The surface this binder covers is made of several strands and a loop on a bacterial translation elongation factor EF-Tu-like domain-containing protein, and it mixes hydrophobic and charged side chains. The binder is a nanobody of 126 residues. All structures and binding effects here are computed predictions, not laboratory measurements.

Target sequence: MVVLGRAEVRATFKIPKHGFIAGCYVVEGEIRRNAKARVLRQTEVKFEGEFASLKHHTEDVREIRQGFECGIGLKGFNDIKVGDQIECFTTELVPVA

Starting nanobody: QVQLVESGGGLVQAGDSLRLSCAASGRTSSIGTSGWFRQALGKEREFVAVINRSGGRTYYTDSVKGRFTISRDNAKNTVYLQMNSLKPEDTAVYYCARIAVKTDLLLALPEIFDYWGQGTQVTVSS

Modelled complex:
Amino acid sequence: MVVLGRAEVRATFKIPKHGFIAGCYVVEGEIRRNAKARVLRQTEVKFEGEFASLKHHTEDVREIRQGFECGIGLKGFNDIKVGDQIECFTTELVPVA
Amino acid sequence: QVQLVESGGGLVQAGDSLRLSCAASGRTSSIGTSGWFRQALGKEREFVAVINRSGGRTYYTDSVKGRFTISRDNAKNTVYLQMNSLKPEDTAVYYCARIAVKTDLLLALPEIFDYWGQGTQVTVSS
């Protein structure tokens, strides 16, 4: 597991028929649409799976770097709360040094 | 329980200016990011401009950058859109919209806006 970035959930928005979008700020690294997502609340993992959407301002984007805001949807997870951390990671093997 | 009322629309000629206002009433303490959208006849509603809750950050669609300025007066619960150098392609019904959650996030997805005005017509003739 390689952590690519982390976003902080600062607002949540209910979308009729589509669940929730997390309004986030990327605090470290980057969020990539095609990577894996993990939701941390305090130190507990509440979700591990895939992004359903990644949005910046009005548009779907492939990635968002630290220092920017984004809207994040998660596949099959709607218990997202303000204060949660969303880690972006990949399961690509990394050589052990 | 927030009501938004737009005003300031009208018929003008290309090159003219207009200033739109969006007054909010009701439980205005819950209002965050605010924005303007527009819908031309036969087209989808499109984003125009957004301003965060504090008023310090803004974002504009490319076709209005340099011509339109969004601003807000939180004491009056009013958001403005100053539209300069108007073009016929700016003709549309302009809607103000606001997010119910107290947030400074600068997201402009129409689906996250909870409150919408009824719209004000802006018509720019050549």

Numbering runs sequentially along each chain, without an antibody scheme. Of the nanobody's binding loops, CDR3 supplies most of the starting interface, helped by CDR2 and the framework. Each variant is compared with the baseline, the best design so far, and is discarded unless it replaces it.

Say we engineer R57Y and V101F into the binder. Is the prediction a gain, a loss or no real change in binding? A large loss. Arg57 in CDR2 forms a salt bridge with the target's Glu69, while Val101 in CDR3 only grazes the target's Ala11 and Thr12. Tyrosine cannot supply the charge, and phenylalanine needs more room. The variant has no reliable docked structure, and either swap could be responsible.

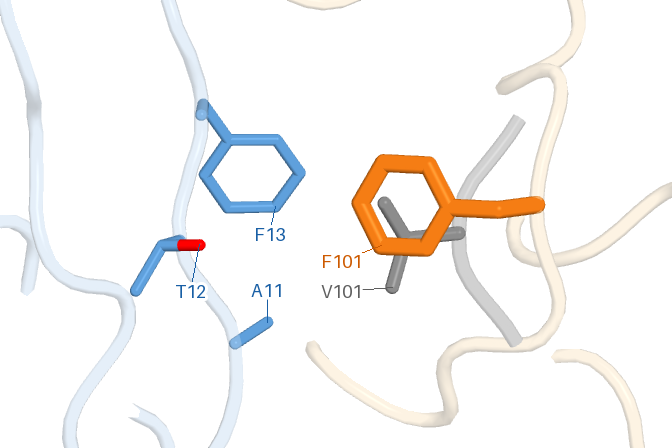
V101F beside the target's Ala11, Thr12 and Phe13, with the old side chain gray, the new one orange and target residues blue. Here and below, any dashes link polar atoms that lie close in one sampled model; some don't hold up in repeat predictions, and the text doesn't count them.

Categorise the CDR3 swaps L105N, A108Y and E111F: predicted to be affinity-enhancing, affinity-reducing or affinity-neutral? Strongly affinity-reducing. In the baseline, Leu105 lies against the target's Arg10, Gly23 and Glu69, Ala108 shares a backbone hydrogen bond with the target's His57, and Glu111 touches the target's Ile15. The variant cannot be placed with confidence. Lost hydrophobic contact and crowding by the new rings are both plausible causes.

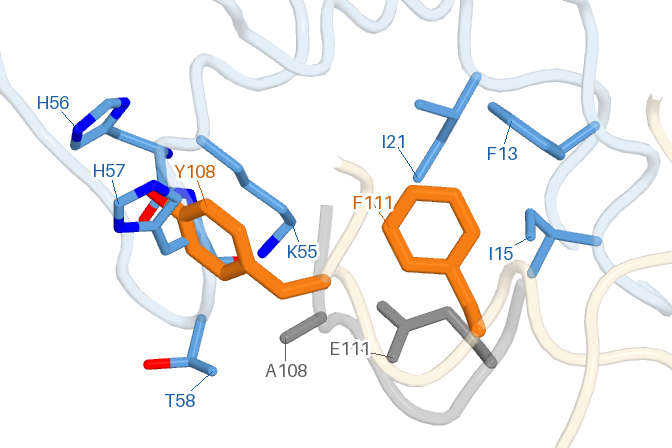
E111F and A108Y, laid onto the earlier design's pose, near the target's Ile15, Lys55, His57 and Thr58.

Could you say whether, after V50I, Y59R and A108G, the binder is predicted to attach better? Yes, it attaches better. In CDR2, position 50 makes no steady contact before or after, while Arg59 keeps tyrosine's contact with the target's His57 and adds a hydrogen bond to it. In CDR3, Gly108 gives up alanine's backbone bond and merely brushes the target's His57 and Thr58, and Leu107 leaves the target's Gly71. No single swap can take the credit, and all three enter the baseline.

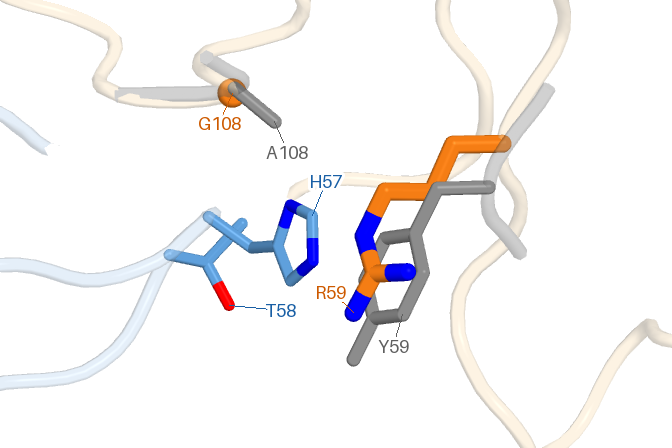
Y59R and A108G beside the target's His57 and Thr58.

Does the L105F variant represent a predicted improvement in binding? No, a regression. Leu105 in CDR3 now rests on the target's Gly23 and Glu69, and phenylalanine extends this to Arg10 and Cys24. Touching more does not help, perhaps because a rigid ring fits these strands less well than leucine does.

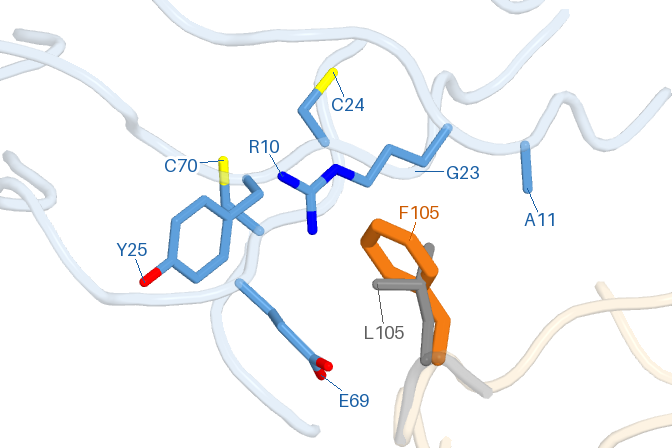
L105F among the target's Arg10, Gly23, Cys24 and Glu69.

Suppose we introduce R59Y and L107F. Gain, loss or no real change in predicted binding? A loss. Tyr59 stays against the target's His57 without arginine's hydrogen bond, and Phe107 in CDR3 reaches the target's Gly71 as well as Cys70. The binder's Gly108 gains a backbone bond to that histidine, but its Thr103 leaves the target's Phe13. The larger ring may disturb CDR3, though the swaps are not tested separately here.

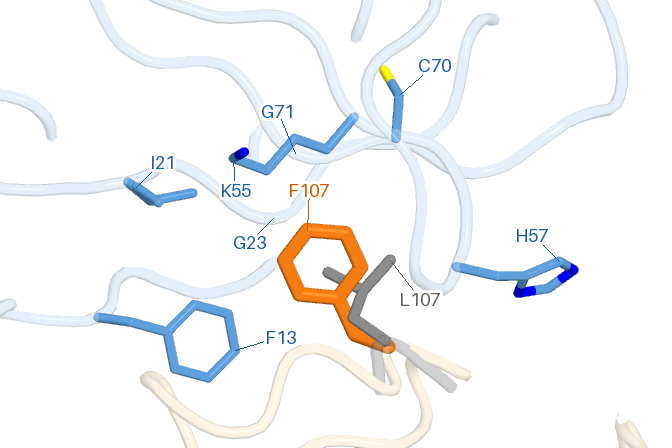
L107F near the target's Phe13, Cys70 and Gly71.

How should L105S with G108V be categorised: enhancing, reducing or neutral for predicted affinity? Strongly reducing. Serine removes most of the hydrophobic side chain that meets the target's Gly23 and Glu69. Valine adds branching where glycine skims the target's His57 and Thr58. Either could unsettle CDR3, and no dependable complex emerges.

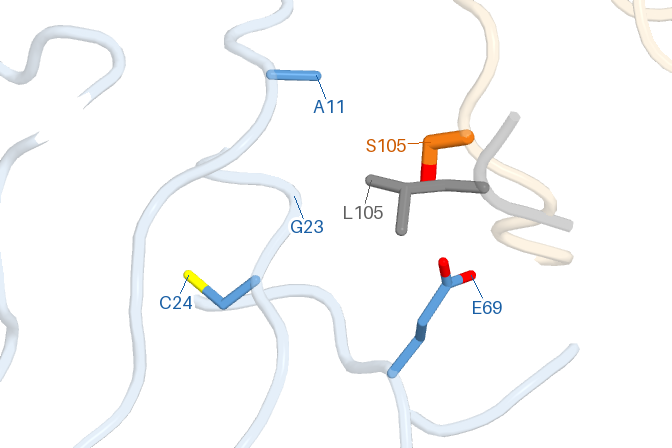
L105S near the target's Ala11, Gly23, Cys24 and Glu69.

After I99V and L109P, is the binder expected to attach better than before? Yes, it attaches better. Both CDR3 positions keep their partners on the target: Phe13 for Val99, Lys55 and Thr58 for Pro109. The gains come elsewhere, as the binder's Ile50, Leu106 and Leu107 reach the target's Thr58, His57 and Phe13, respectively. Proline may stiffen the loop in a useful shape, or the smaller valine may let it settle closer. Both swaps join the baseline.

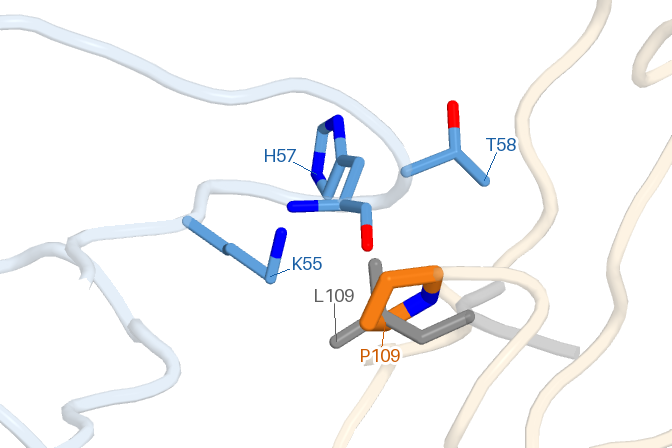
L109P beside the target's Lys55, His57 and Thr58.

Does the variant with L105I and P109L improve modelled binding? No, it is a regression. Ile105 adds the target's Arg10 and Cys24 to leucine's contacts, and Leu109 still meets the target's Lys55 and Thr58. However, the contacts just gained by the binder's Ile50, Leu106 and Leu107 disappear. This fits a role for proline in shaping CDR3, although isoleucine may share the blame.

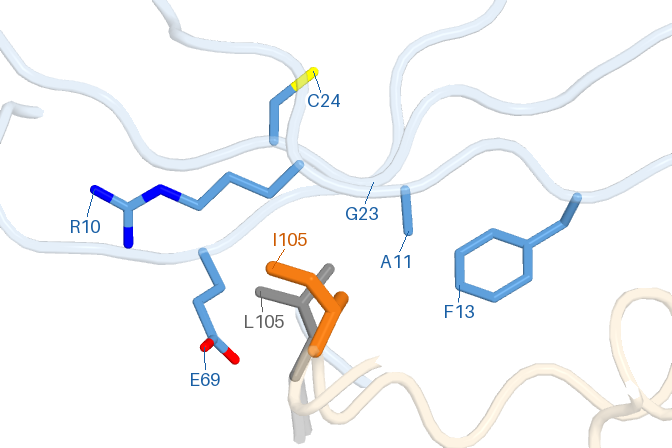
L105I among the target's Arg10, Gly23, Cys24 and Glu69.

Say we make G108L alone. Is a gain, a loss or no real change in binding predicted? A large loss. In the current baseline, the backbone of Gly108 hydrogen-bonds to that of the target's His57. With leucine there is no convincing bound arrangement, which suggests that this close approach leaves little room for a bulky side chain.

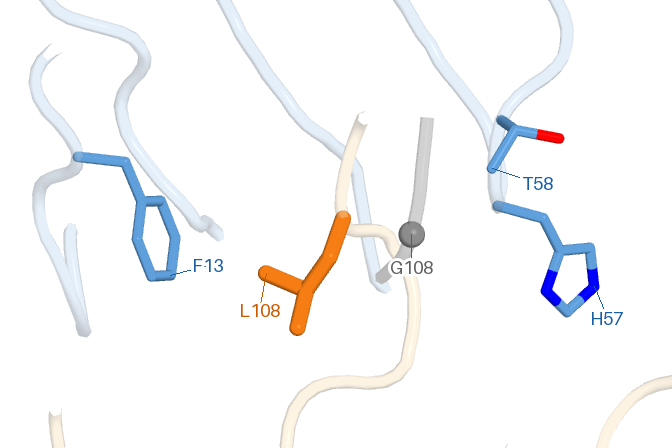
G108L near the target's Phe13, His57 and Thr58.

Categorise V101M: is it computed to enhance affinity, reduce it or leave it unchanged? It reduces affinity. Val101 in CDR3 now lies against the target's Phe13, and methionine does too, so the contacts do not explain the result. A compact side chain may suit the spot better than a long, flexible one.

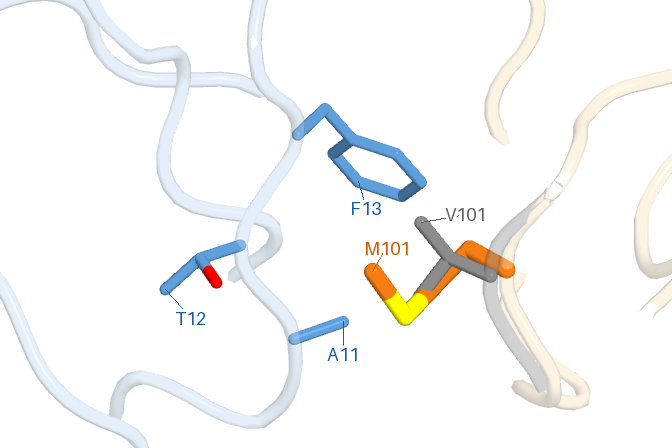
V101M beside the target's Ala11, Thr12 and Phe13.

Could you say whether T103A is predicted to make the binder attach better? No, it attaches far less well. Thr103 in CDR3 nestles against the target's Ala11 and Phe13. Alanine lacks its hydroxyl and branch methyl, and the variant's position on the target becomes uncertain. Threonine probably fills a small space that alanine cannot, or helps hold the loop's shape.

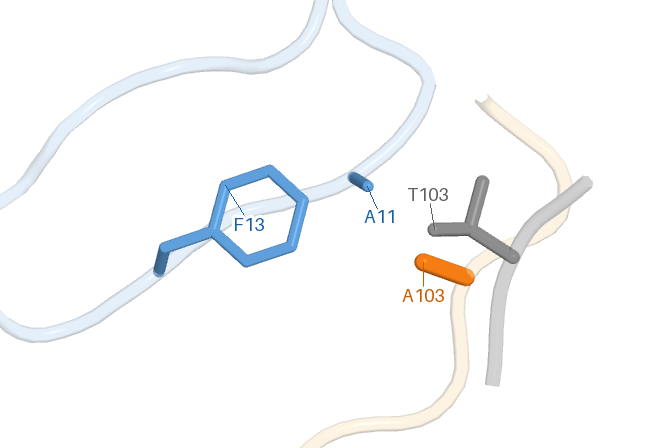
T103A beside the target's Ala11 and Phe13.

Do I50L, L105V and P109D together represent an improvement in predicted binding? No, a severe regression. On the target, Ile50 covers His57 and Thr58, Leu105 covers Gly23 and Glu69, and Pro109 covers Lys55 and Thr58. The swaps move a branch, shorten a side chain and trade a rigid ring for a charge. Aspartate might seem a match for the lysine, but no trustworthy structure results, and the causes cannot be separated.

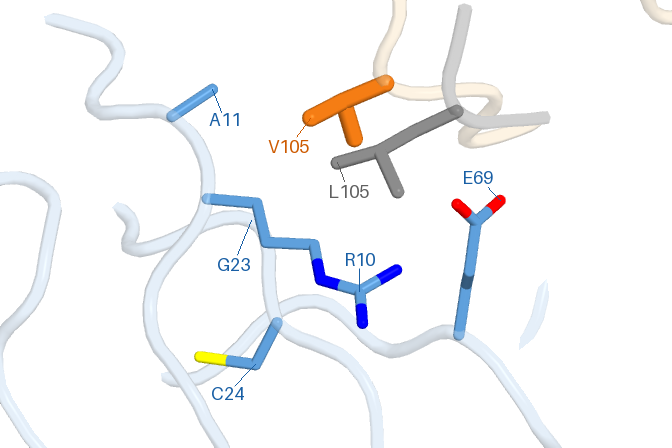
L105V near the target's Arg10, Gly23, Cys24 and Glu69.

Say we engineer V101G, L107P and E111Y into CDR3. Gain, loss or no real change in modelled binding? A large loss. Gly101 leaves the target's Phe13 and only grazes Arg10 and Ala11. Pro107 keeps the target's Phe13 but loses Cys70 and Gly71. Tyr111 turns to the target's Phe13, giving up glutamate's contact with Ile15 and salt bridge with Lys55.

The whole binder shifts. Its Phe47 and Ile50 leave the target's Thr58, and its Arg57 trades the salt bridge with the target's Glu69 for a hydrogen bond to the target's His57. A new bond from the binder's Thr103 to that glutamate apparently cannot compensate.

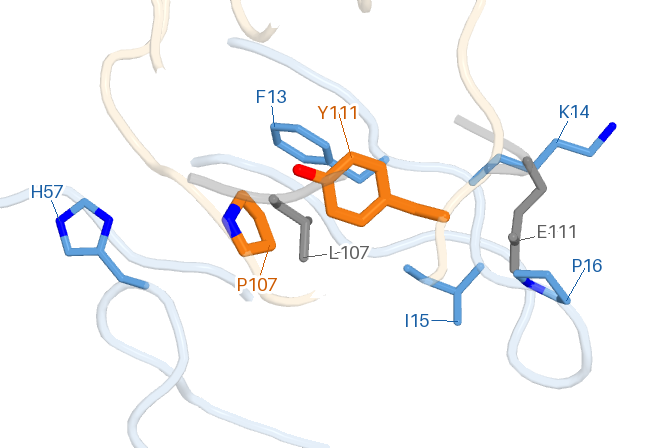
L107P and E111Y near the target's Phe13, Ile15 and His57, with the old binder laid onto the new pose.

Categorise I31T with G108A: is the expected effect on affinity enhancing, reducing or neutral? Strongly reducing. Position 31 in CDR1 has no steady target contact either way. Ala108 keeps the backbone bond to the target's His57, yet the binder's Ile50, Leu106 and Leu107 lose the target's Thr58, His57 and Phe13, respectively. Even a methyl group may nudge CDR3 out of place, though an indirect effect of I31T remains possible.

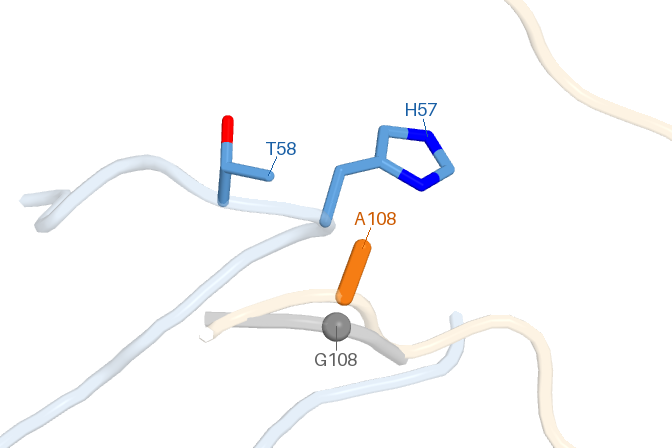
G108A beside the target's His57 and Thr58.

After V101R, is the binder predicted to attach better? No, it attaches far less well. A long, charged side chain replaces the valine against the target's Phe13, and the binder can no longer be docked reliably. Together with the methionine result, this suggests a preference for a compact hydrophobic residue.

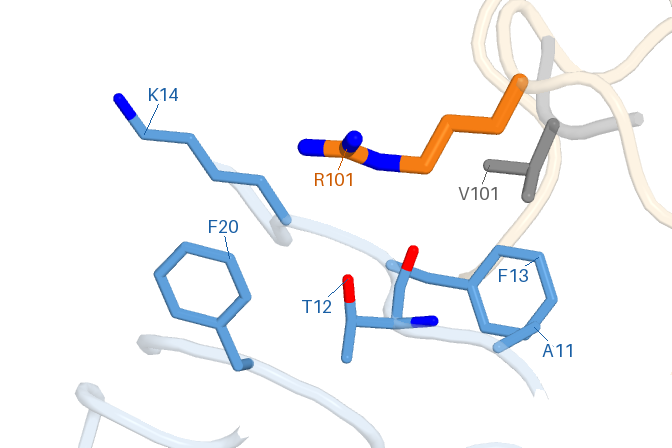
V101R near the target's Thr12, Phe13, Lys14 and Phe20.

Does the R59Y variant improve computed binding? Yes, an improvement, and it becomes the baseline. Tyrosine loses arginine's hydrogen bond to the target's His57 but remains against it, so ring-to-ring contact may be worth more than the bond. This hints that Y59R was a passenger in the earlier gain and that L107F caused the loss when paired with R59Y, although the baseline has since changed.

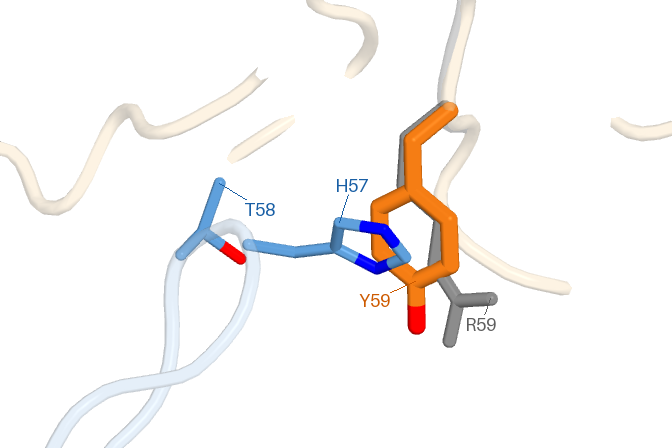
R59Y beside the target's His57 and Thr58.

Suppose we introduce L105M and G108N. Is the prediction a gain, a loss or no real change in binding? A large loss. Met105 spreads onto the target's Arg10 and Cys24. Asn108 touches the target's His57 and Thr58, replacing glycine's backbone bond to the histidine with a bond to the threonine's backbone. Meanwhile the binder's Ile50, Leu106 and Leu107 lose the target's Thr58, His57 and Gly71, respectively. The new local contacts seem to cost the wider fit.

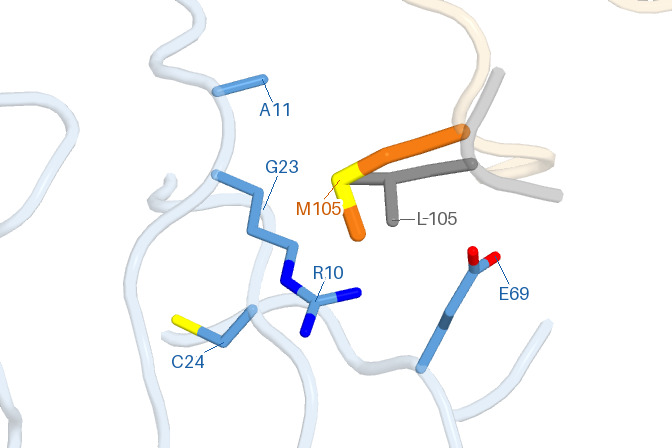
L105M among the target's Arg10, Gly23, Cys24 and Glu69.

Categorise Y59L: predicted to be affinity-enhancing, affinity-reducing or affinity-neutral? Affinity-reducing. Leu59 still meets the target's His57, and the binder's Leu107 now does too. The contacts alone give no reason for the drop, but tyrosine's flat ring may complement histidine better than leucine can.

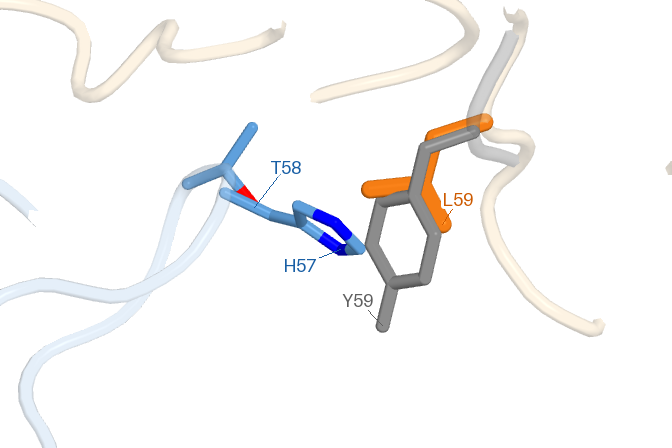
Y59L beside the target's His57 and Thr58.

Could you say whether R57K, Y59F and V99F are expected to make the binder attach better? No, it attaches far less well. Each keeps its target partner: Lys57 the salt bridge with Glu69, Phe59 the contact with His57, and Phe99 that with Phe13. The binder's Leu107 and Glu111 gain the target's Lys55 and His18, respectively. But its Thr103 loses the target's Ala11 and Phe13, and its Ile112 loses Phe13 too. The bulky Phe99 may crowd them out, though its effect is not isolated.

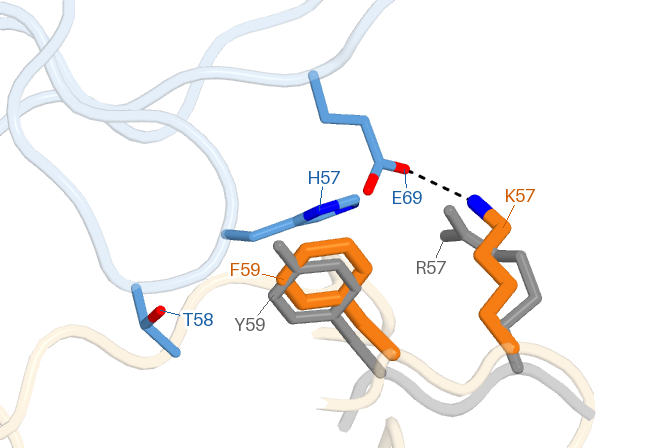
Y59F and R57K near the target's His57, Thr58 and Glu69.

The best design overall carries V50I, I99V, A108G and L109P, with the original Tyr59 restored. It is predicted to bind far better than the start, and its interface is modelled with confidence.

Final nanobody: QVQLVESGGGLVQAGDSLRLSCAASGRTSSIGTSGWFRQALGKEREFVAIINRSGGRTYYTDSVKGRFTISRDNAKNTVYLQMNSLKPEDTAVYYCARVAVKTDLLLGPPEIFDYWGQGTQVTVSS

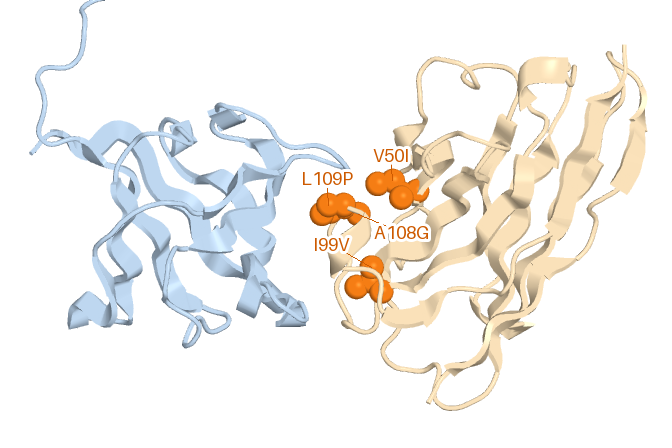
The whole final complex, with the target pale blue, the binder pale orange and side chains that differ from the start as orange spheres.

Against this target, the predictions favor a close fit of modestly sized side chains. The target's Phe13 is surrounded by the binder's Val99, Val101, Thr103, Leu107 and Ile112, with direct support for keeping valine at 101 and threonine at 103. Leucine is the preferred residue at binder position 105, over the target's Gly23 and Glu69.

At the target's His57 and Thr58, the predictions favor an aromatic Tyr59 and a Gly108 whose backbone can approach closely, supported by the binder's Phe47, Ile50, Leu106 and Pro109. The best design also keeps salt bridges from its Arg57 to the target's Glu69 and from its Glu111 to the target's Lys55, though neither was tested alone.

The predictions argue against long or charged residues at binder position 101, trimming 103 to alanine and adding bulk at 108. Aromatic rings at 105, and possibly at 99 and 107, also fare poorly. An extra contact is not enough to justify a swap, especially if the rest of CDR3 loses its fit.